Engineer: How does a nanobody grip a site where a strand with free backbone groups runs between a partly greasy helix and a loop carrying both charges? The target is the yeast inner kinetochore subunit IML3.

Target sequence: MPYTWKFLGISKQLSLENGIAKLNQLLNLEVDLDIQTIRVPSDPDGGTAADEYIRYEMRLDISNLDEGTYSKFIFLGNSKMEVPMFLCYCGTDNRNEVVLQWLKAEYGVIMWPIKFEQKTMIKLADASIVHVTKENIEQITWFSSKLYFEPETQDKNLRQFSIEIPRESCEGLALGYGNTMHPYNDAIVPYIYNETGMAVERLPLTSVILAGHTKIMRESIVTSTRSLRNRVLAVVLQSIQFTSE

Starting nanobody: QVQLVESGGGLVQAGDSLTLSCAASGRTSDLDAMGWFRQHPGKEREFVASILFKITILYYADSVKGRFTISRDDVKNMVYLQMNSLKPEDTAVYYCAAGRNSKGLIEESEADYWGQGTQVTVSS

Structure prediction before any mutation:
């Protein structure tokens, strides 16, 4: 079953370690909390510097696992920085709204939806495809891709268009460029421009689909698994760092 | 010198699905787009969906997005319109169109060839 992730900015850093007991009482269940330190490159374009971030993963695993009701929240922040934290969450449980309201009240924070610009959506596609191992950069290249565009209505007849790139073409283009950290940006986007004259980053892009893997929209990501890669989280974090006021 | 033949029209109930087909024959080698327009009773013909062949680009009118899907057979010169969740407002004569050097085949003026049309009637 596909998992839709929504993304929210948070006005100040949270430290969830000490609040879980209160949340457990509110929900009448035991929330599972996992805490990791992860490294996020300081430069999104492949610089060598990296900062350390705290990743909180919070699960509302209720007794009804067979009903398809579930919730997961991931928080990413750095308490040593005076920058926004963000969270993303997925799930069908109505208690998601209870958790969000509790966070606002308990920590006195403001939350807002994060919106992805076209450039960020392409970087999210790159992060969804690339897998970095100790030895190699590997890419998932056996997908087809579809891009949706919704122009503001100046043309009475045109409300949406899409571009489809079949799996064989995506695979051939990616292999031709070798191992890059940015296969969608370096192979697919230029291919579209060369064939159509369309500069994807300047068009009203509303979604990028990697068939069978990931759908990236302006305010959400849909995944085939109940997890998000740290590289995806890093792209989201970097997109809000340069727009903080 | 291009002939377009539609098929698959008919009478259906609201909520049903229907697939239209369009076969192109004749001098088809330099066609670069095919698509569908429709004409409601007493109104001008309006754009529904189109597909460009060089790189697959799909265009949809706002009124049908999410419900209709245009596709092309791997065997060239055959185009389909899958119509799902049909509404009485979809009742119209559906025309296949084809173009050479089309920018999107979204306006009637971009069509060089037209089919005879096939009636789709959606009853409540």

Analyst: Every structure and binding effect here is a computational prediction, with nothing measured. Numbering is sequential along each chain, not an antibody scheme. The starting binder's CDR2 pairs with the target's strand at Ser162 and Glu164 and reaches the helix, while CDR3 touches the loop.

Engineer: Is the binder worse after threonine 56 to histidine and isoleucine 106 to histidine?

Analyst: Yes, it is predicted to bind far worse. Thr56 pairs backbones with target Glu164, and Ile106 rests on target Leu158. The mutant has no reliable pose, and either histidine could be responsible.

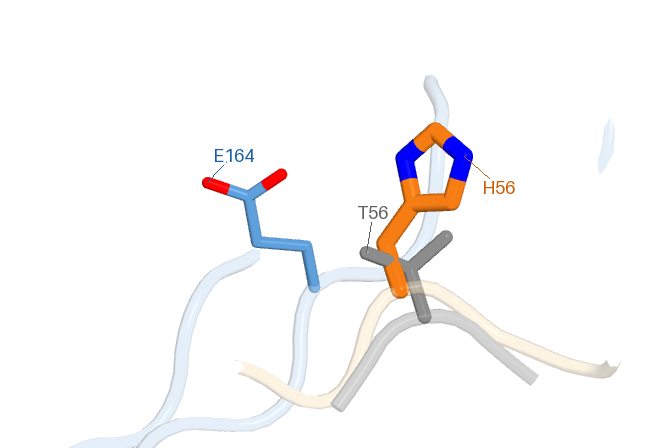
Threonine 56 to histidine, overlaid on the earlier pose near Glu164, with the old side chain gray, the new orange and target residues blue. In every panel, a dashed line is a polar contact in that particular model; the discussion ignores those that don't recur across predictions.

Engineer: Do isoleucine 55 to leucine and isoleucine 57 to threonine improve affinity?

Analyst: No, predicted affinity is far poorer. Both CDR2 isoleucines contact target Ile163 and Thr196, and Ile55 also meets Tyr191 and Glu195. The mutant's placement is uncertain; altered shape at 55 or added polarity at 57 may spoil that nonpolar fit.

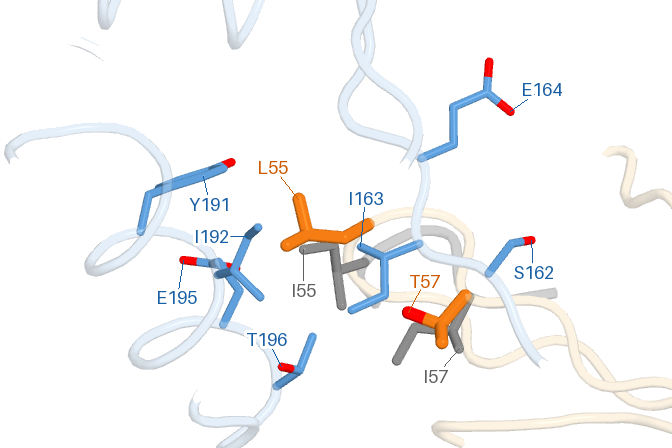
Isoleucine 55 to leucine and isoleucine 57 to threonine, with target Ile163, Tyr191 and Thr196.

Engineer: Would leucine 105 to phenylalanine make the binder better?

Analyst: Probably not; it looks worse in the prediction. No dependable pose emerges, but this CDR3 leucine has no lasting target contact to lose, so the cause is unclear.

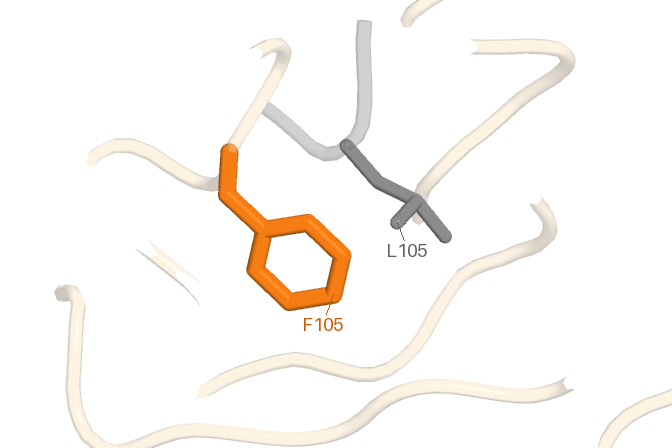
Leucine 105 to phenylalanine, with no target residue close enough to draw.

Engineer: Is it a worse binder after threonine 56 to methionine and leucine 58 to phenylalanine?

Analyst: Yes, predicted binding is worse. The original residues hydrogen-bond to the target's backbone at Glu164 and Ser162, respectively, and both lean on Glu164. The mutant has no settled pose, and I cannot separate the two substitutions.

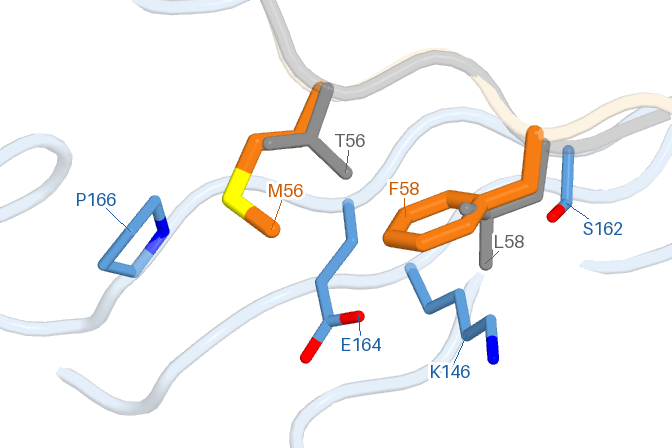
Threonine 56 to methionine and leucine 58 to phenylalanine, near target Lys146, Ser162 and Glu164.

Engineer: Do leucine 52 to serine and arginine 100 to valine give better affinity?

Analyst: Yes, better predicted affinity, making this the running best. Neither position holds the target before or after, so the effect may be indirect, through the shapes of CDR2 and CDR3. Binder Lys65 gains a hydrogen bond to target Gln160, while binder Tyr59 leaves target Leu158.

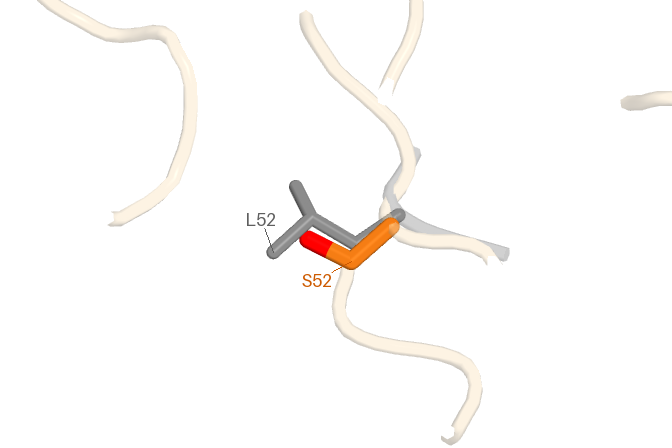
Leucine 52 to serine, with no target residue within drawing range.

Engineer: Would lysine 54 to tyrosine with tyrosine 59 to tryptophan help?

Analyst: Probably not; the model makes it far worse. Lys54 grazes target Glu195, and Tyr59 lies against target Phe161. The mutant cannot be placed with confidence, perhaps because a positive charge is lost or the larger ring crowds the strand.

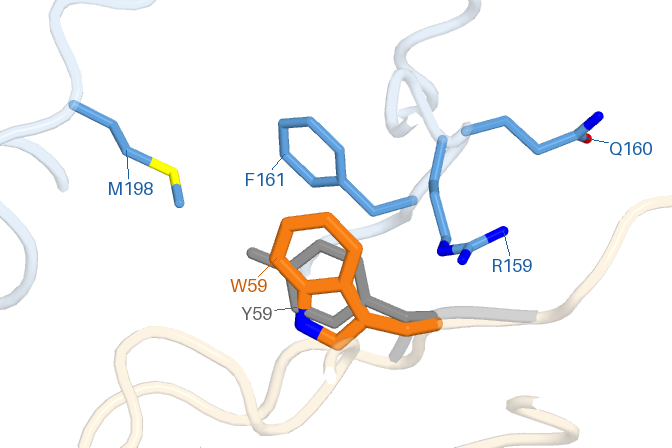
Tyrosine 59 to tryptophan, overlaid on the earlier pose near target Gln160 and Phe161.

Engineer: Does glutamate 107 to glutamine make it worse than the running best?

Analyst: No, it is expected to bind about the same, and is not kept. This CDR3 glutamate only brushes target Arg159, and glutamine makes no lasting contact, so the negative charge seems to contribute little.

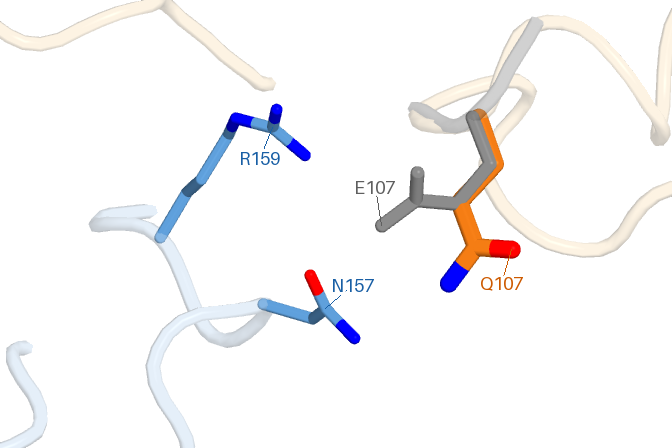
Glutamate 107 to glutamine, near target Asn157 and Arg159.

Engineer: Do leucine 58 to tyrosine and glutamate 110 to aspartate raise affinity?

Analyst: Yes, computed affinity improves, and both carry forward. Tyr58 keeps leucine's backbone bond to target Ser162 and its contact with Glu164, then adds a hydrogen bond to Glu164 and packing against Lys146. A ring tipped with a hydroxyl suits these long, charged side chains. Position 110 stays off the target, so tyrosine is the likelier contributor, though it is not isolated.

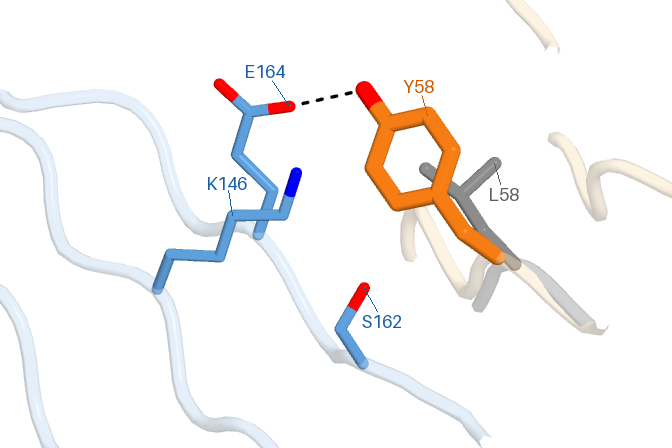
Leucine 58 to tyrosine, with target Lys146, Ser162 and Glu164.

Engineer: Would tyrosine 58 to proline be an improvement?

Analyst: Probably not; it looks far worse in the model, with no trustworthy pose. Proline lacks a backbone NH and distorts strands, which likely breaks the pairing with target Ser162. It also removes the ring that reaches target Lys146 and Glu164.

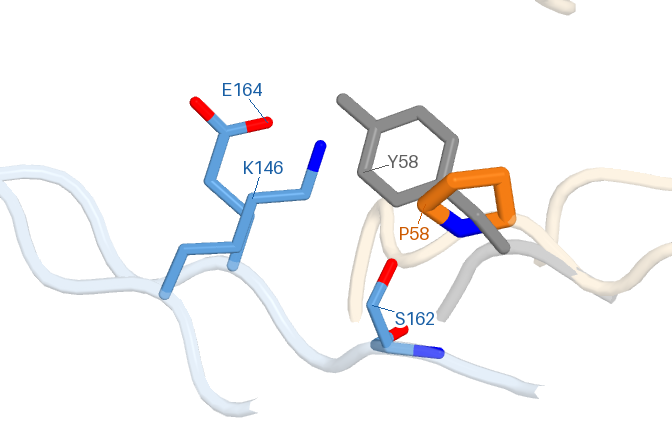
Tyrosine 58 to proline, overlaid on the earlier pose beside target Lys146, Ser162 and Glu164.

Engineer: Is binding worse after threonine 56 to tyrosine and tyrosine 59 to glutamate?

Analyst: Yes, far worse by prediction. Tyr56 preserves threonine's contacts with target Glu164, while Glu59 trades packing on target Phe161 for a salt bridge to Arg159. Binder Ile55 and Tyr58 each lose a contact too. An exposed ion pair may be poor compensation for aromatic packing.

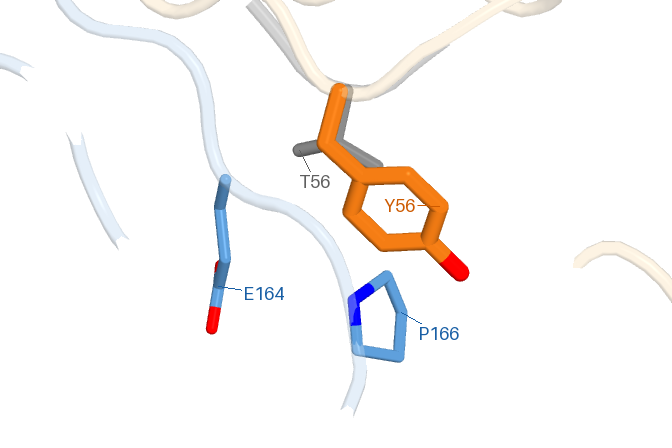
Threonine 56 to tyrosine, beside target Glu164 and Pro166.

Engineer: Do glycine 104 to glutamine and glutamate 107 to arginine give better affinity?

Analyst: Yes, modelled affinity is better, and this becomes the running best. Neither old residue holds the target steadily. Now Arg107 forms a salt bridge with target Asp155, and Gln104 skims target Leu158. Binder Tyr59 regains Leu158, though binder Tyr60 loses its backbone bond to target Gln160. The charge pairing plausibly helps, but glutamine may share the credit.

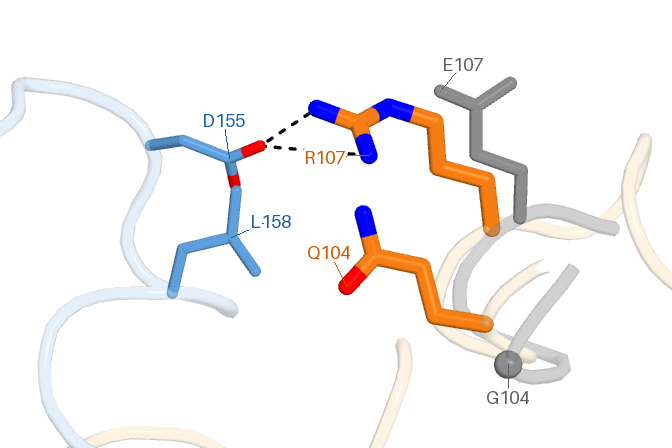
Glycine 104 to glutamine and glutamate 107 to arginine, with target Asp155 and Leu158.

Engineer: Would leucine 105 to phenylalanine improve this running best?

Analyst: Probably, yes; it is predicted to bind better and is kept. Neither side chain makes steady target contact, although binder Asp62 shifts its packing from target Arg159 to Lys156. Contacts do not explain the gain. The same substitution looks worse in the starting design, so its effect seems to depend on the surrounding sequence.

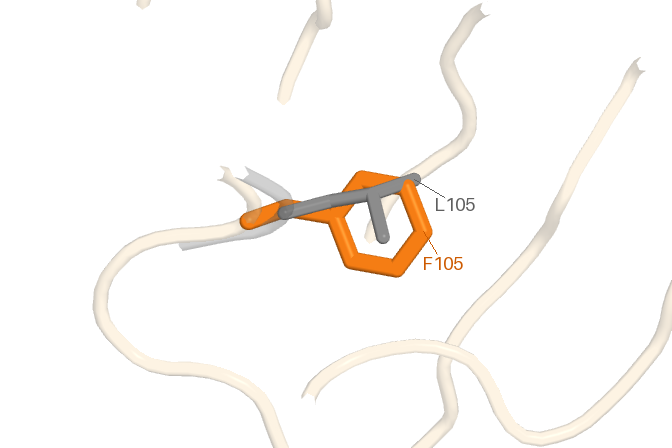
Leucine 105 to phenylalanine, with no target residue near enough to show.

Engineer: Is the binder worse after isoleucine 55 to phenylalanine and arginine 107 to lysine?

Analyst: Yes, far worse in the prediction, with no convincing pose. Ile55 nestles among target Ile163, Tyr191, Ile192, Glu195 and Thr196, where a ring may not fit. Lysine keeps the charge but might not reproduce arginine's bridge to target Asp155.

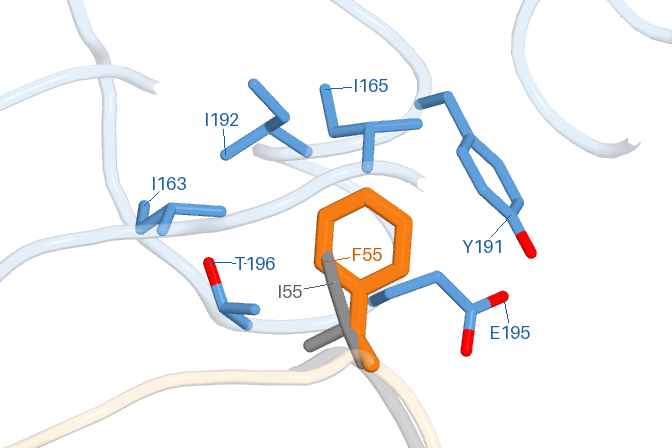
Isoleucine 55 to phenylalanine, among target Ile163, Tyr191, Ile192 and Thr196.

Engineer: Do tyrosine 58 to leucine and isoleucine 106 to threonine improve affinity?

Analyst: No, expected affinity is poorer. Leu58 still pairs with target Ser162 but gives up Lys146 and the hydrogen bond to Glu164. Ile106 presses on target Asn157 and Leu158 and bonds to Asn157, whereas the smaller threonine hardly reaches either. Both losses could matter.

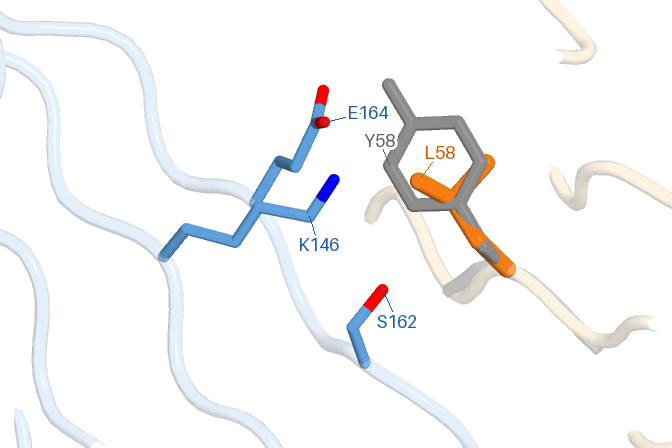
Tyrosine 58 to leucine, near target Lys146, Ser162 and Glu164.

Engineer: Would tyrosine 58 to leucine with arginine 107 to glutamate make it better?

Analyst: Probably not; predicted binding is far worse. Leucine sheds the same contacts, and Glu107 loses the bridge to target Asp155. Binder Phe47, Tyr59 and Asp62 also lose contacts with the target's loop, suggesting that arginine helps hold that region together.

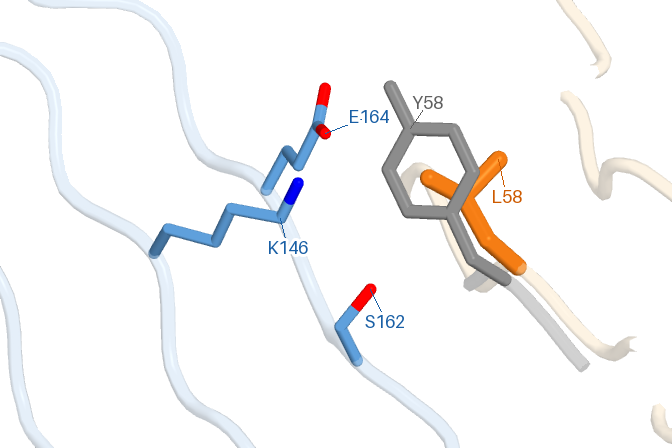
Tyrosine 58 to leucine, beside target Lys146, Ser162 and Glu164.

Engineer: Is it worse with tyrosine 58 to leucine and arginine 107 to aspartate?

Analyst: Yes, computed binding is far worse. Leu58 again lacks tyrosine's extra contacts, and Asp107 only grazes target Arg159 instead of bridging to Asp155. Binder Tyr60 recovers its bond to target Gln160, evidently without compensating. Both acids are consistent with a preference for positive charge here.

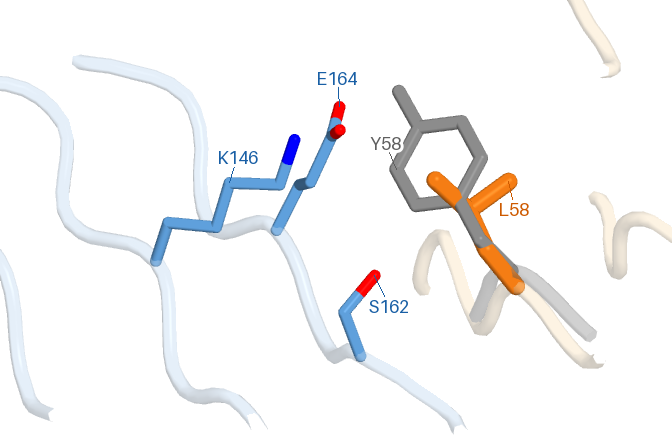
Tyrosine 58 to leucine, with target Lys146, Ser162 and Glu164.

Engineer: Do isoleucine 57 to valine and tyrosine 59 to glutamate give better affinity?

Analyst: No, predicted affinity is far poorer, and the pose is unresolved. Ile57 covers target Ile163, and Tyr59 covers target Leu158 and Phe161. Shortening one and charging the other probably weakens that nonpolar packing.

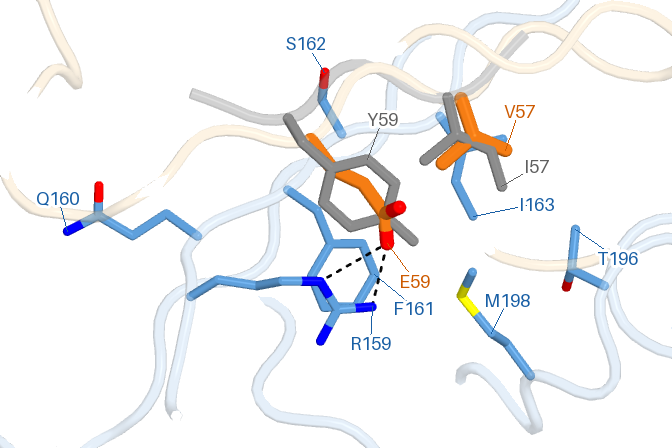
Isoleucine 57 to valine and tyrosine 59 to glutamate, near target Phe161 and Ile163.

Engineer: Which design is best overall?

Analyst: The one carrying Ser52, Tyr58, Val100, Gln104, Phe105, Arg107 and Asp110. It is predicted to bind far better than the start, with a confidently modelled interface.

Final sequence: QVQLVESGGGLVQAGDSLTLSCAASGRTSDLDAMGWFRQHPGKEREFVASISFKITIYYYADSVKGRFTISRDDVKNMVYLQMNSLKPEDTAVYYCAAGVNSKQFIRESDADYWGQGTQVTVSS

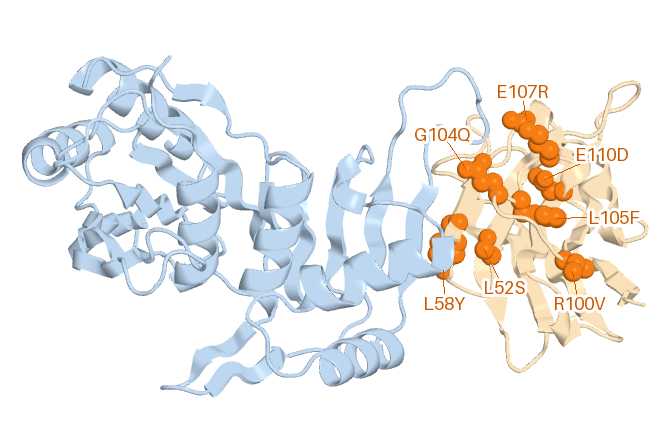
The final complex, with the target pale blue, the binder pale orange and side chains that differ from the start as orange spheres.

Engineer: What does this target want from a binder?

Analyst: The predictions favor a CDR2 strand whose positions 56 and 58 pair with target Glu164 and Ser162, with tyrosine at 58 also reaching Lys146. They favor isoleucines at 55 and 57 against target Ile163, with 55 also meeting the helix, and tyrosine at 59 over target Leu158 and Phe161. In CDR3, they favor isoleucine at 106 against the target's loop and arginine at 107 facing Asp155.

They disfavor proline at 58, acids at 59 or in place of Arg107, bulkier residues at 56 and reshaping the interface isoleucines. Apart from proline, those warnings rest on paired substitutions, so individual blame remains uncertain.